How does a binder cover exposed hydrophobic side chains while also satisfying the acids and bases scattered among them? That is the problem posed by this site on a Bacteroidota protein containing a translation elongation factor EFTu/EF1A C-terminal domain.

The target sequence is: MNSDFLIVKAKFTLYPTDEGGRKTPIVSGYRPDHVFEYKENSDDLIMAYVGDVNFEGQESLSPGESVMATIRFLRHGDIERFMQIGRVWWIHEARNRIGEAEIITI

The starting design, a helical minibinder of 67 residues, is: MTEEEKIIYKLGKKLFKIAKKEGGPFGEYADEIFDEYEEENGVELSDKTKMLIIAVAMFIFLEDEKQ

Predicted structure:
């Protein structure tokens, strides 16, 4: 068992381009910024976490689509306190929130 | 600081600077930085090391936002 990573199964969703999402598709292995908390009454990030997103049954994901994915988070900071089935979090590319995800299985 | 830790910080700072300059996400520039380093030094970076490099870039980004 690799103790450096925390592995979850999640529903991973990209927002449509016209709703602020990416203009182009992503491919499996994508490493976005994972954001679980923002500063109070703000879009400012408290912390960003690293994890690669490995899609089930397909190689790419287009804006506006969802996929089941296995995500390998690097264990750092307080990441473990967010790991509950049903937890929703946000997907960023720097300051741009471009999607969201929900933990299905831990 | 170990030699591996020095490499992680060096590449993390480089990744942050490129992403800030270009206005794009860390992940978009990370693989190019990793490939260049691996080719120049004849080594293979582990997945853990690659993710640590990205984590350093994110930490620098968060510290930069406090200014």
């Amino acid at each position: 068992m690799n103790s450096d990573f925390l592995i979850v199964k999640a529903k991973f969703t990209l927002y449509p381009t016209d709703e602020g999402g990416r203009k182009t598709p992503i491919v499996s292995g994508y490493r976005p910024d994972h954001v679980f908390e923002y500063k109070e009454n703000s879009d400012d990030l408290i912390m960003a976490y690293v994890g690669d997103v490995n899609f089930e049954g397909q190689e790419s994901l287009s804006p506006g689509e969802s996929v089941m994915a296995t995500i390998r988070f690097l264990r750092h900071g307080d990441i473990e306190r967010f790991m509950q089935i049903g937890r929703v979090w946000w997907i960023h590319e720097a300051r741009n929130r471009i999607g969201e995800a929900e933990i299905i299985t831990i | 600081m170990t030699e591996e830790e020095k490499i992680i910080y060096k590449l993390g700072k480089k990744l942050f600077k490129i992403a800030k300059k270009e206005g794009g996400p860390f992940g978009e520039y990370a693989d190019e930085i990793f490939d260049e380093y691996e080719e120049e030094n004849g080594v293979e970076l582990s997945d853990k090391t690659k993710m640590l490099i990205i984590a350093v870039a994110m930490f620098i980004f968060l510290e930069d936002e406090k200014q």

All structures and binding effects here are computed, and none is measured. Each candidate carries substitutions in the parent sequence, meaning the best binder so far.

Assume M51Y is introduced in the binder's third helix, where Met51 lies against target Phe5, Val50, Asp52 and Leu74. Is binding predicted to drop? No, it is predicted to stay about level, and the methionine remains. Tyrosine keeps those neighbours, reaches target Arg31 and Gly51, and hydrogen-bonds to Asp52. There seems to be room for a ring, but little to gain from one.

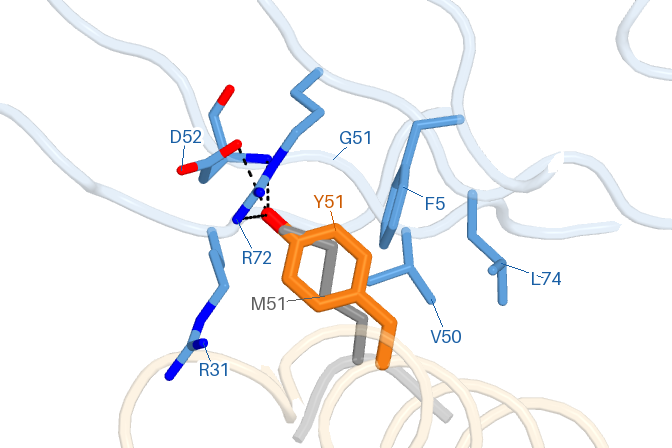
M51Y is shown near target Phe5, Val50, Asp52 and Leu74, with the old side chain gray, the new one orange and target residues blue. Throughout, dashed lines are the polar contacts of just the one model drawn; a bond that most other predictions lack is treated as absent in the text.

The next candidate combines G27E, M51D and M58S. Gly27 grazes target Arg31, Met51 covers the patch around target Phe5, and Met58 rests on target Asp33, Ala48 and Val50. Does it bind worse than the parent sequence? Yes, it is predicted to be far worse, with no reliable placement on the target. Putting aspartate against a largely hydrophobic patch may be costly, but this candidate cannot separate the three effects.

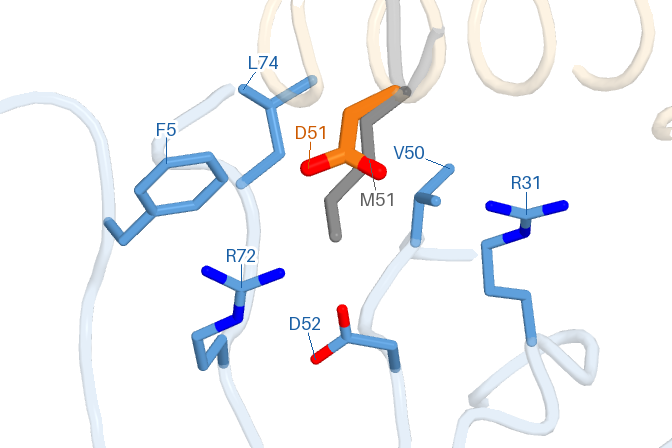
M51D is laid onto the earlier design's pose, near target Phe5, Val50, Asp52 and Leu74.

Does G27D alone, replacing the second-helix glycine that grazes target Arg31, make a better binder? Yes, predicted binding is far better, and this becomes the parent sequence. Asp27 lies against Arg31, forms a salt bridge with its side chain and hydrogen-bonds to its backbone. The gain probably comes from engaging both parts of the arginine, which glycine has no side chain to do.

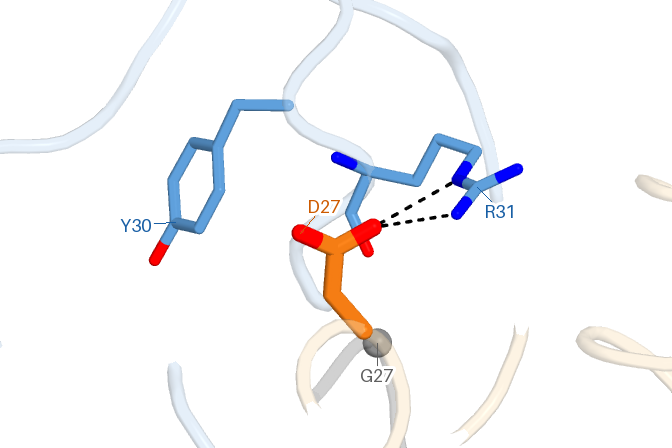
G27D is shown beside target Tyr30 and Arg31.

Now take D27T, L52F and L62K, where Asp27 holds target Arg31, Leu52 touches target Leu74, and Leu62 covers target Leu45 and Met47. Is it true that this candidate and the parent sequence bind about equally? No, it is computed to bind far worse. Thr27 trades Arg31 for target Tyr30 and Glu93, while Phe52 still meets Leu74. Lys62 hydrogen-bonds to the Leu45 backbone but approaches target Lys39. The lost salt bridge and the new repulsion may both contribute.

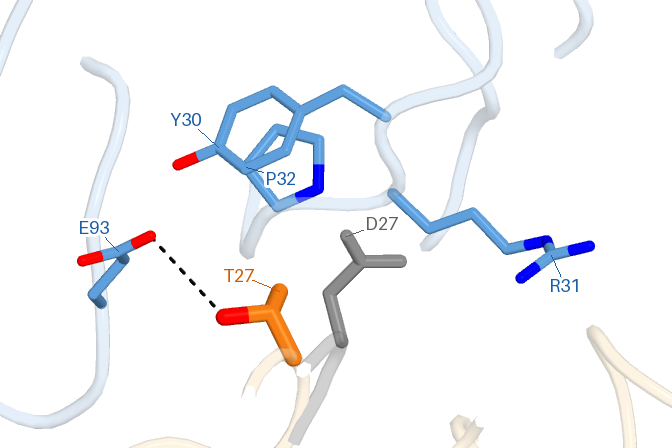
D27T is shown with target Tyr30, Arg31, Pro32 and Glu93.

Binder Asp31, in the second helix, also forms a salt bridge with target Arg31. Could D31E weaken the interaction? Yes, it is predicted to. Glutamate keeps the bridge, so the contacts do not explain the loss, although a longer, more flexible side chain may cost more to hold in place.

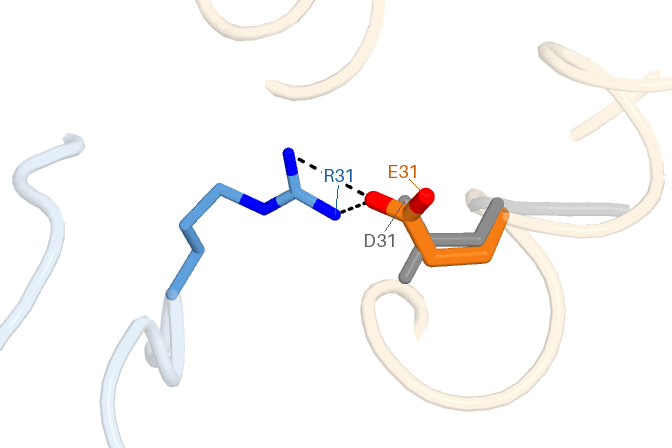
D31E is shown next to target Arg31.

Assume D27S replaces the aspartate that grips the side chain and backbone of target Arg31. Is binding expected to fall? Yes, it is. Like threonine, serine touches target Tyr30 and hydrogen-bonds to Glu93, apparently a poor exchange for the hold on the arginine.

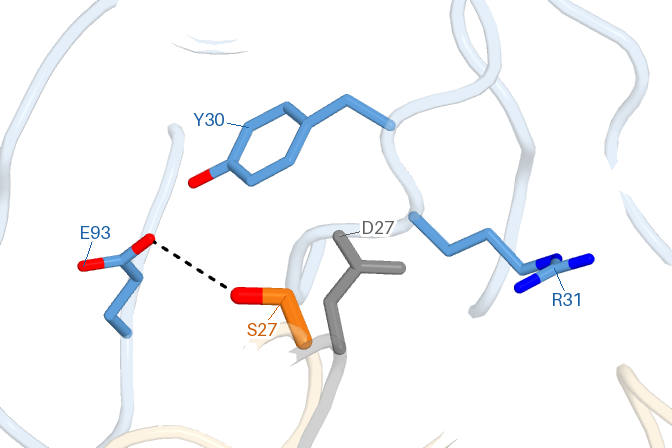
D27S is shown with target Tyr30, Arg31 and Glu93.

P25R, F34K and A55N alter a loop proline resting on target Glu93, a phenylalanine brushing target Arg31 and an alanine brushing target Val50. Is this candidate worse than the parent sequence? Yes, it is predicted to bind far worse, and no dependable bound arrangement emerges. Added positive charge near Arg31 or a disturbed binder fold could be responsible, but there are no contacts to judge by.

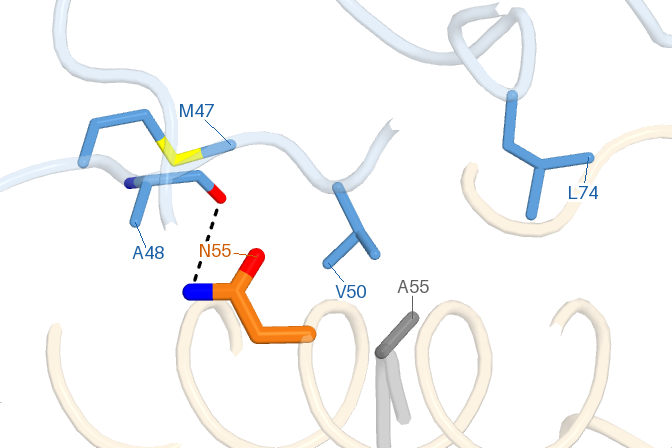
A55N is shown near target Met47, Ala48, Val50 and Leu74.

Consider D31N, L52I and L62A, at residues that respectively meet target Arg31, Leu74, and the pair Leu45 and Met47. Is this the better binder? No, it is modelled as a poorer one. Asn31 offers Arg31 a hydrogen bond in place of a salt bridge, Ile52 scarcely reaches Leu74, and Ala62 makes no lasting contact. A new bridge from binder Glu28 to target Arg22 apparently cannot offset these combined losses.

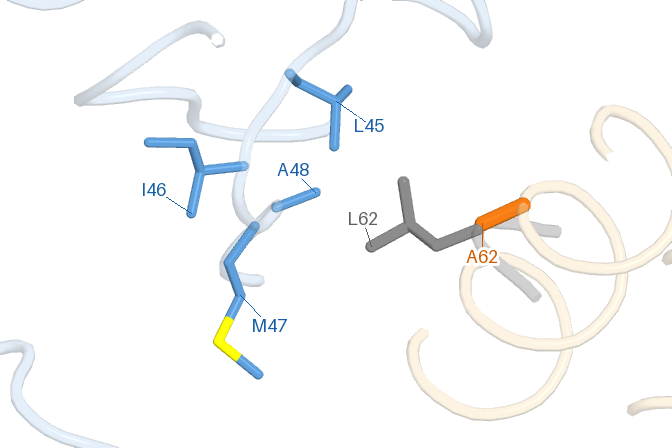
L62A is shown beside target Leu45, Ile46 and Met47.

K48V, I54D and A55W all fall in the third helix. Lys48 pairs with target Asp4, Ile54 lies on target Arg31 and Val50, and Ala55 just reaches Val50. Is it true that binding stays about the same? No, it is predicted to be far worse. Val48 meets target Phe5 and Leu74, Asp54 bridges to Arg31, and Trp55 meets target Val50 and His76. However, the binder shifts, the Asp4 pairing disappears and binder Asp27 loses its backbone hydrogen bond. The new contacts seem to displace more useful ones.

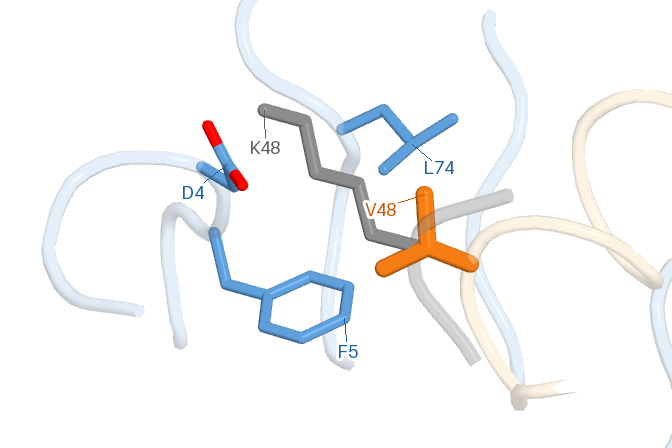
K48V is shown with target Asp4, Phe5 and Leu74.

Could D31Q, replacing an aspartate salt-bridged to target Arg31, weaken binding? Yes, the prediction is weaker binding. Glutamine hydrogen-bonds to the arginine without pairing with its charge, and binder Asp27 loses its bond to the Arg31 backbone. Together with the glutamate result, this suggests that position 31 benefits from both negative charge and short reach.

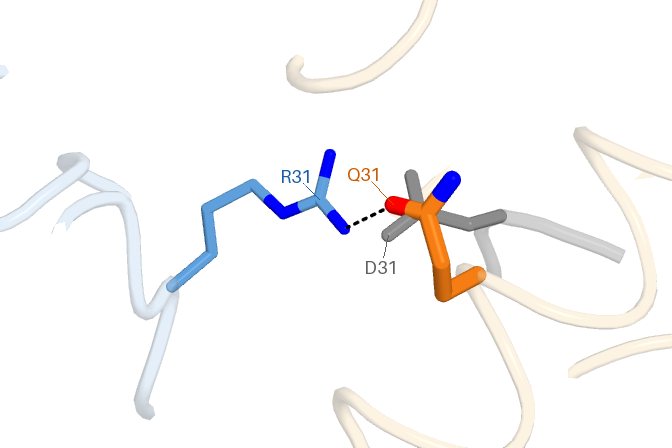
D31Q is shown next to target Arg31.

Assume F34L, M58S and F61E are introduced together. Phe34 brushes target Arg31, Met58 lies on target Asp33 and Val50, and Phe61 lies on target Ala94. Is binding predicted to drop? Yes, steeply. Leu34 still brushes Arg31, Ser58 hydrogen-bonds to Asp33, and Glu61 keeps Ala94 but brings its charge close to Asp33. Repulsion between the acids is a plausible cause, though it is not isolated here.

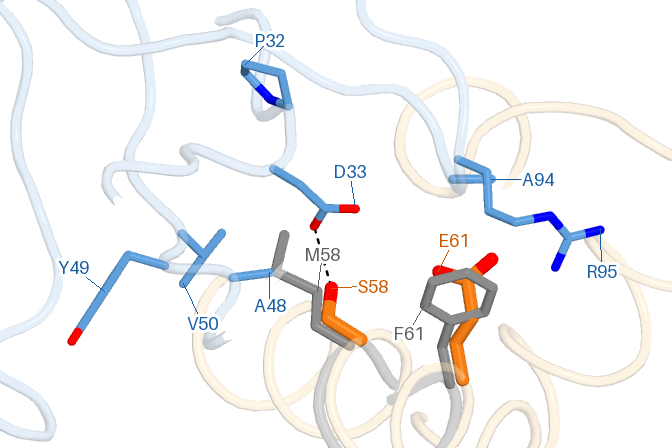
M58S and F61E are shown with target Asp33, Val50, Ala94 and Arg95.

Is M58S alone, removing the methionine from target Asp33 and Val50, worse than the parent sequence? No, predicted binding is about equivalent, and the parent sequence stands. Serine's hydrogen bond to Asp33 may compensate, or the methionine's packing may simply matter little. The previous candidate's loss therefore probably involves F34L or F61E.

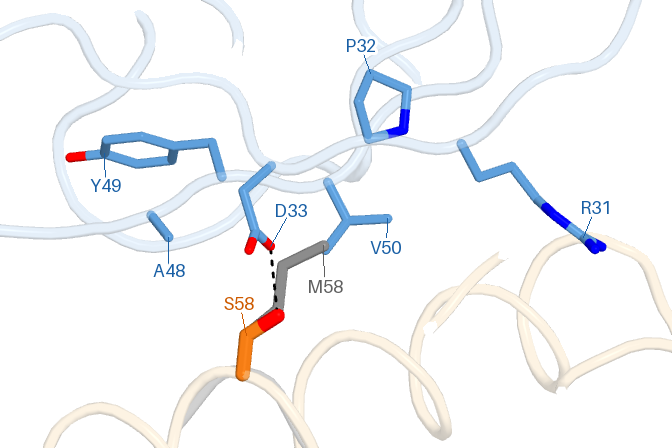
M58S is shown near target Asp33, Ala48 and Val50.

D27Q puts a longer, neutral side chain where aspartate holds target Arg31. Does that make a better binder? No, it is computed to be poorer. Gln27 keeps the backbone hydrogen bond and lies against target Tyr30 and Pro32, but the salt bridge is gone, and binder Lys50 now sits near the like-charged Arg31. The hydrogen bond seems insufficient without the charge.

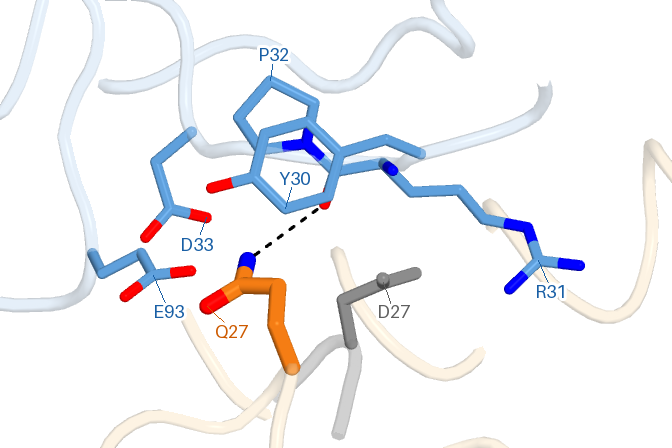
D27Q is shown with target Tyr30, Arg31 and Pro32.

Next come G23N, P25G and L52K. In the binder's loop, Gly23 has no lasting target contact and Pro25 rests on target Glu93, while Leu52 in the third helix touches target Leu74. Is it true that this candidate binds about as well as the parent sequence? No, it is predicted to bind better, and all three substitutions are carried forward. Asn23 finds no steady partner, Gly25 skims target Glu93 and Ala94, and Lys52 skims Leu74, which hardly explains the gain. Binder Phe26, however, now settles against target Asp33. A rearranged loop may be helping, though no single substitution can take the credit.

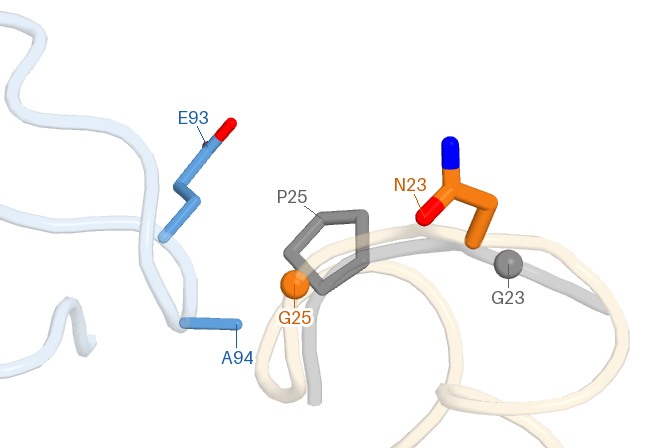
P25G and G23N are shown with target Glu93 and Ala94.

In this new parent sequence, Met58 covers target Asp33, Ala48 and Val50. Could M58A weaken the interaction? That is unlikely, as predicted binding stays similar, and Met58 is retained. Alanine only skims Asp33 and Ala48, while binder Met51 and Lys52 gain contact with target Gly51 and Leu74, respectively. Since both alanine and serine are tolerated, neither bulk nor a hydrogen bond seems essential here.

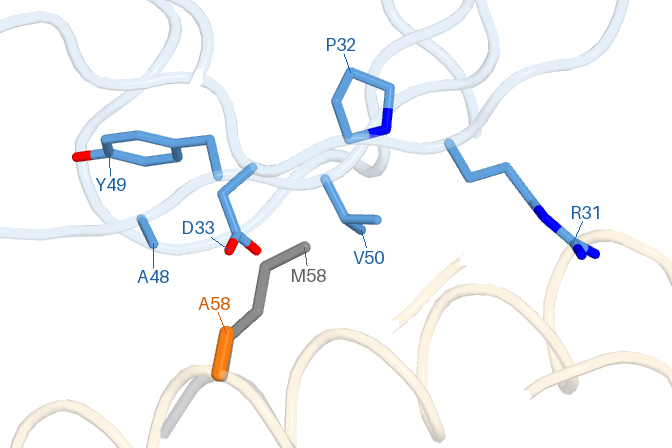
M58A is shown near target Asp33, Ala48 and Val50.

Assume D27A, F59E and L62H are made together. Asp27 now touches target Tyr30 as well as holding Arg31, Phe59 has no regular target partner, and Leu62 covers target Leu45 and Met47. Is binding expected to fall? Yes, by a large margin. Ala27 keeps only Tyr30, His62 merely grazes Leu45 and Ile46, and binder Phe26 leaves target Asp33. Glu59 makes no stable target contact, so any harm it does may act through the binder's own fold.

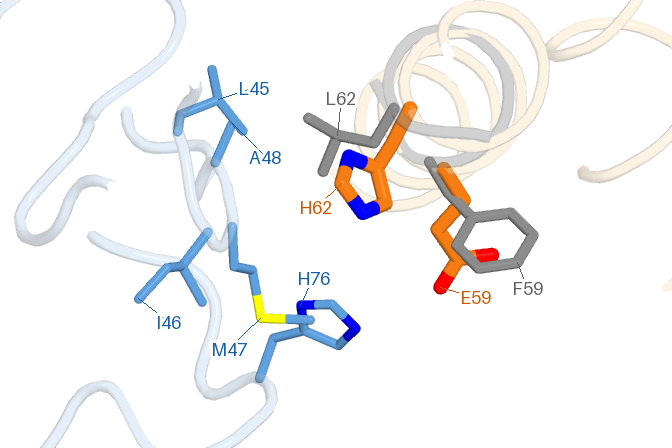
L62H and F59E are shown with target Leu45, Ile46, Met47 and His76.

K48D reverses the charge of the lysine that forms a salt bridge with target Asp4. Is this candidate worse than the parent sequence? Yes, its predicted binding is worse. Asp48 makes only glancing contact with target Asn2, Phe5 and Leu74. A short acid cannot pair with Asp4, and the missing bridge is the likely cost.

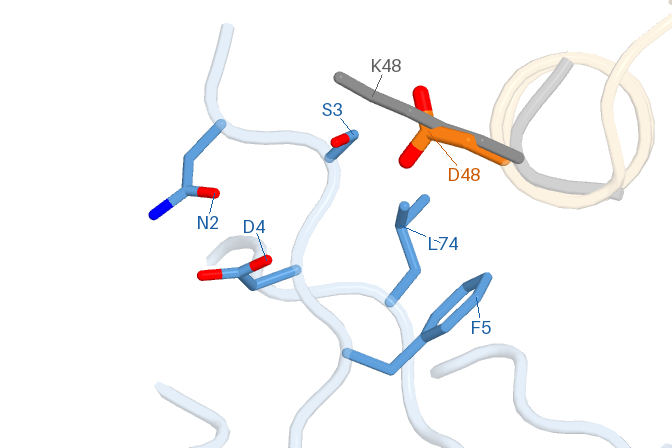
K48D is shown with target Asn2, Asp4, Phe5 and Leu74.

Does D27A alone, trimming the side chain that engages target Tyr30 and Arg31, give a better binder? No, it is predicted to be poorer. Alanine touches Tyr30 but gives up the arginine. The loss is smaller than when F59E and L62H accompany it, suggesting that at least one of those adds damage of its own.

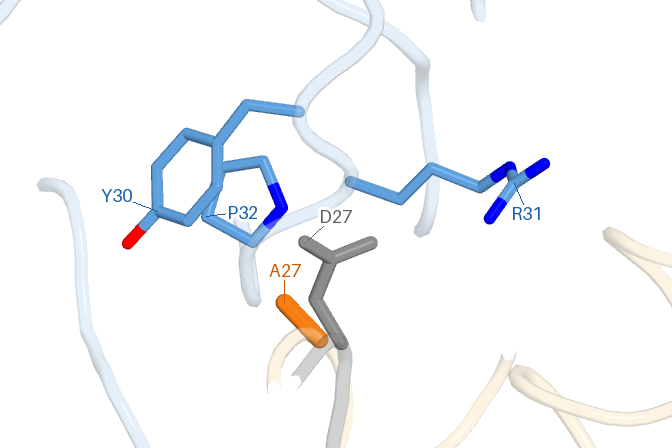
D27A is shown beside target Tyr30, Arg31 and Pro32.

The best design overall carries G23N, P25G, G27D and L52K. It is predicted to bind far better than the starting design, with a confidently modelled interface.

Its sequence is: MTEEEKIIYKLGKKLFKIAKKENGGFDEYADEIFDEYEEENGVELSDKTKMKIIAVAMFIFLEDEKQ

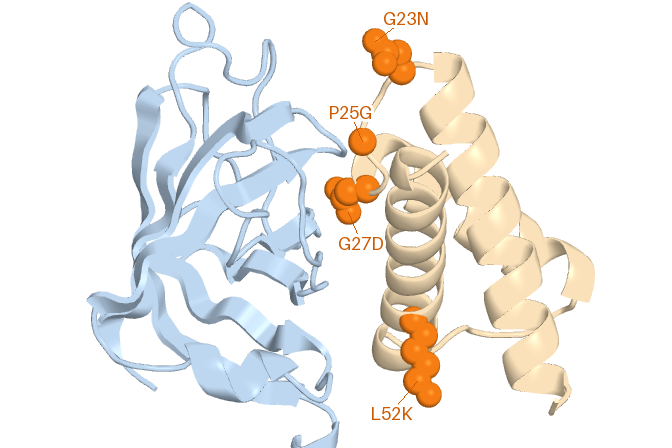
The whole final complex is shown with the target pale blue, the binder pale orange and the side chains that differ from the start as orange spheres.

What, then, does this target want from a binder? Most clearly, the predictions favor aspartates at binder positions 27 and 31, both paired with target Arg31, with Asp27 also bonding to its backbone. They favor a positive side chain at position 48, facing target Asp4, and they favor Asn23, Gly25 and Lys52 as a set, with binder Phe26 resting on target Asp33.

Along the third helix, the favored design places a large hydrophobic residue at position 51 over target Phe5 and Val50, with methionine and tyrosine serving about equally. It also keeps Ile54 on target Val50, Phe61 on target Ala94 and Arg95, and Leu62 on target Leu45 and Met47, although the evidence for these three comes only from combined substitutions. Salt bridges from binder Asp47 to target Arg72 and from binder Glu65 to target Arg95 are present but untested, and position 58 tolerates small side chains. The predictions argue against neutralizing Asp27 or Asp31, lengthening Asp31 or reversing the charge of Lys48 and, more tentatively, against putting charges in place of the hydrophobic residues at positions 51, 54, 61 and 62.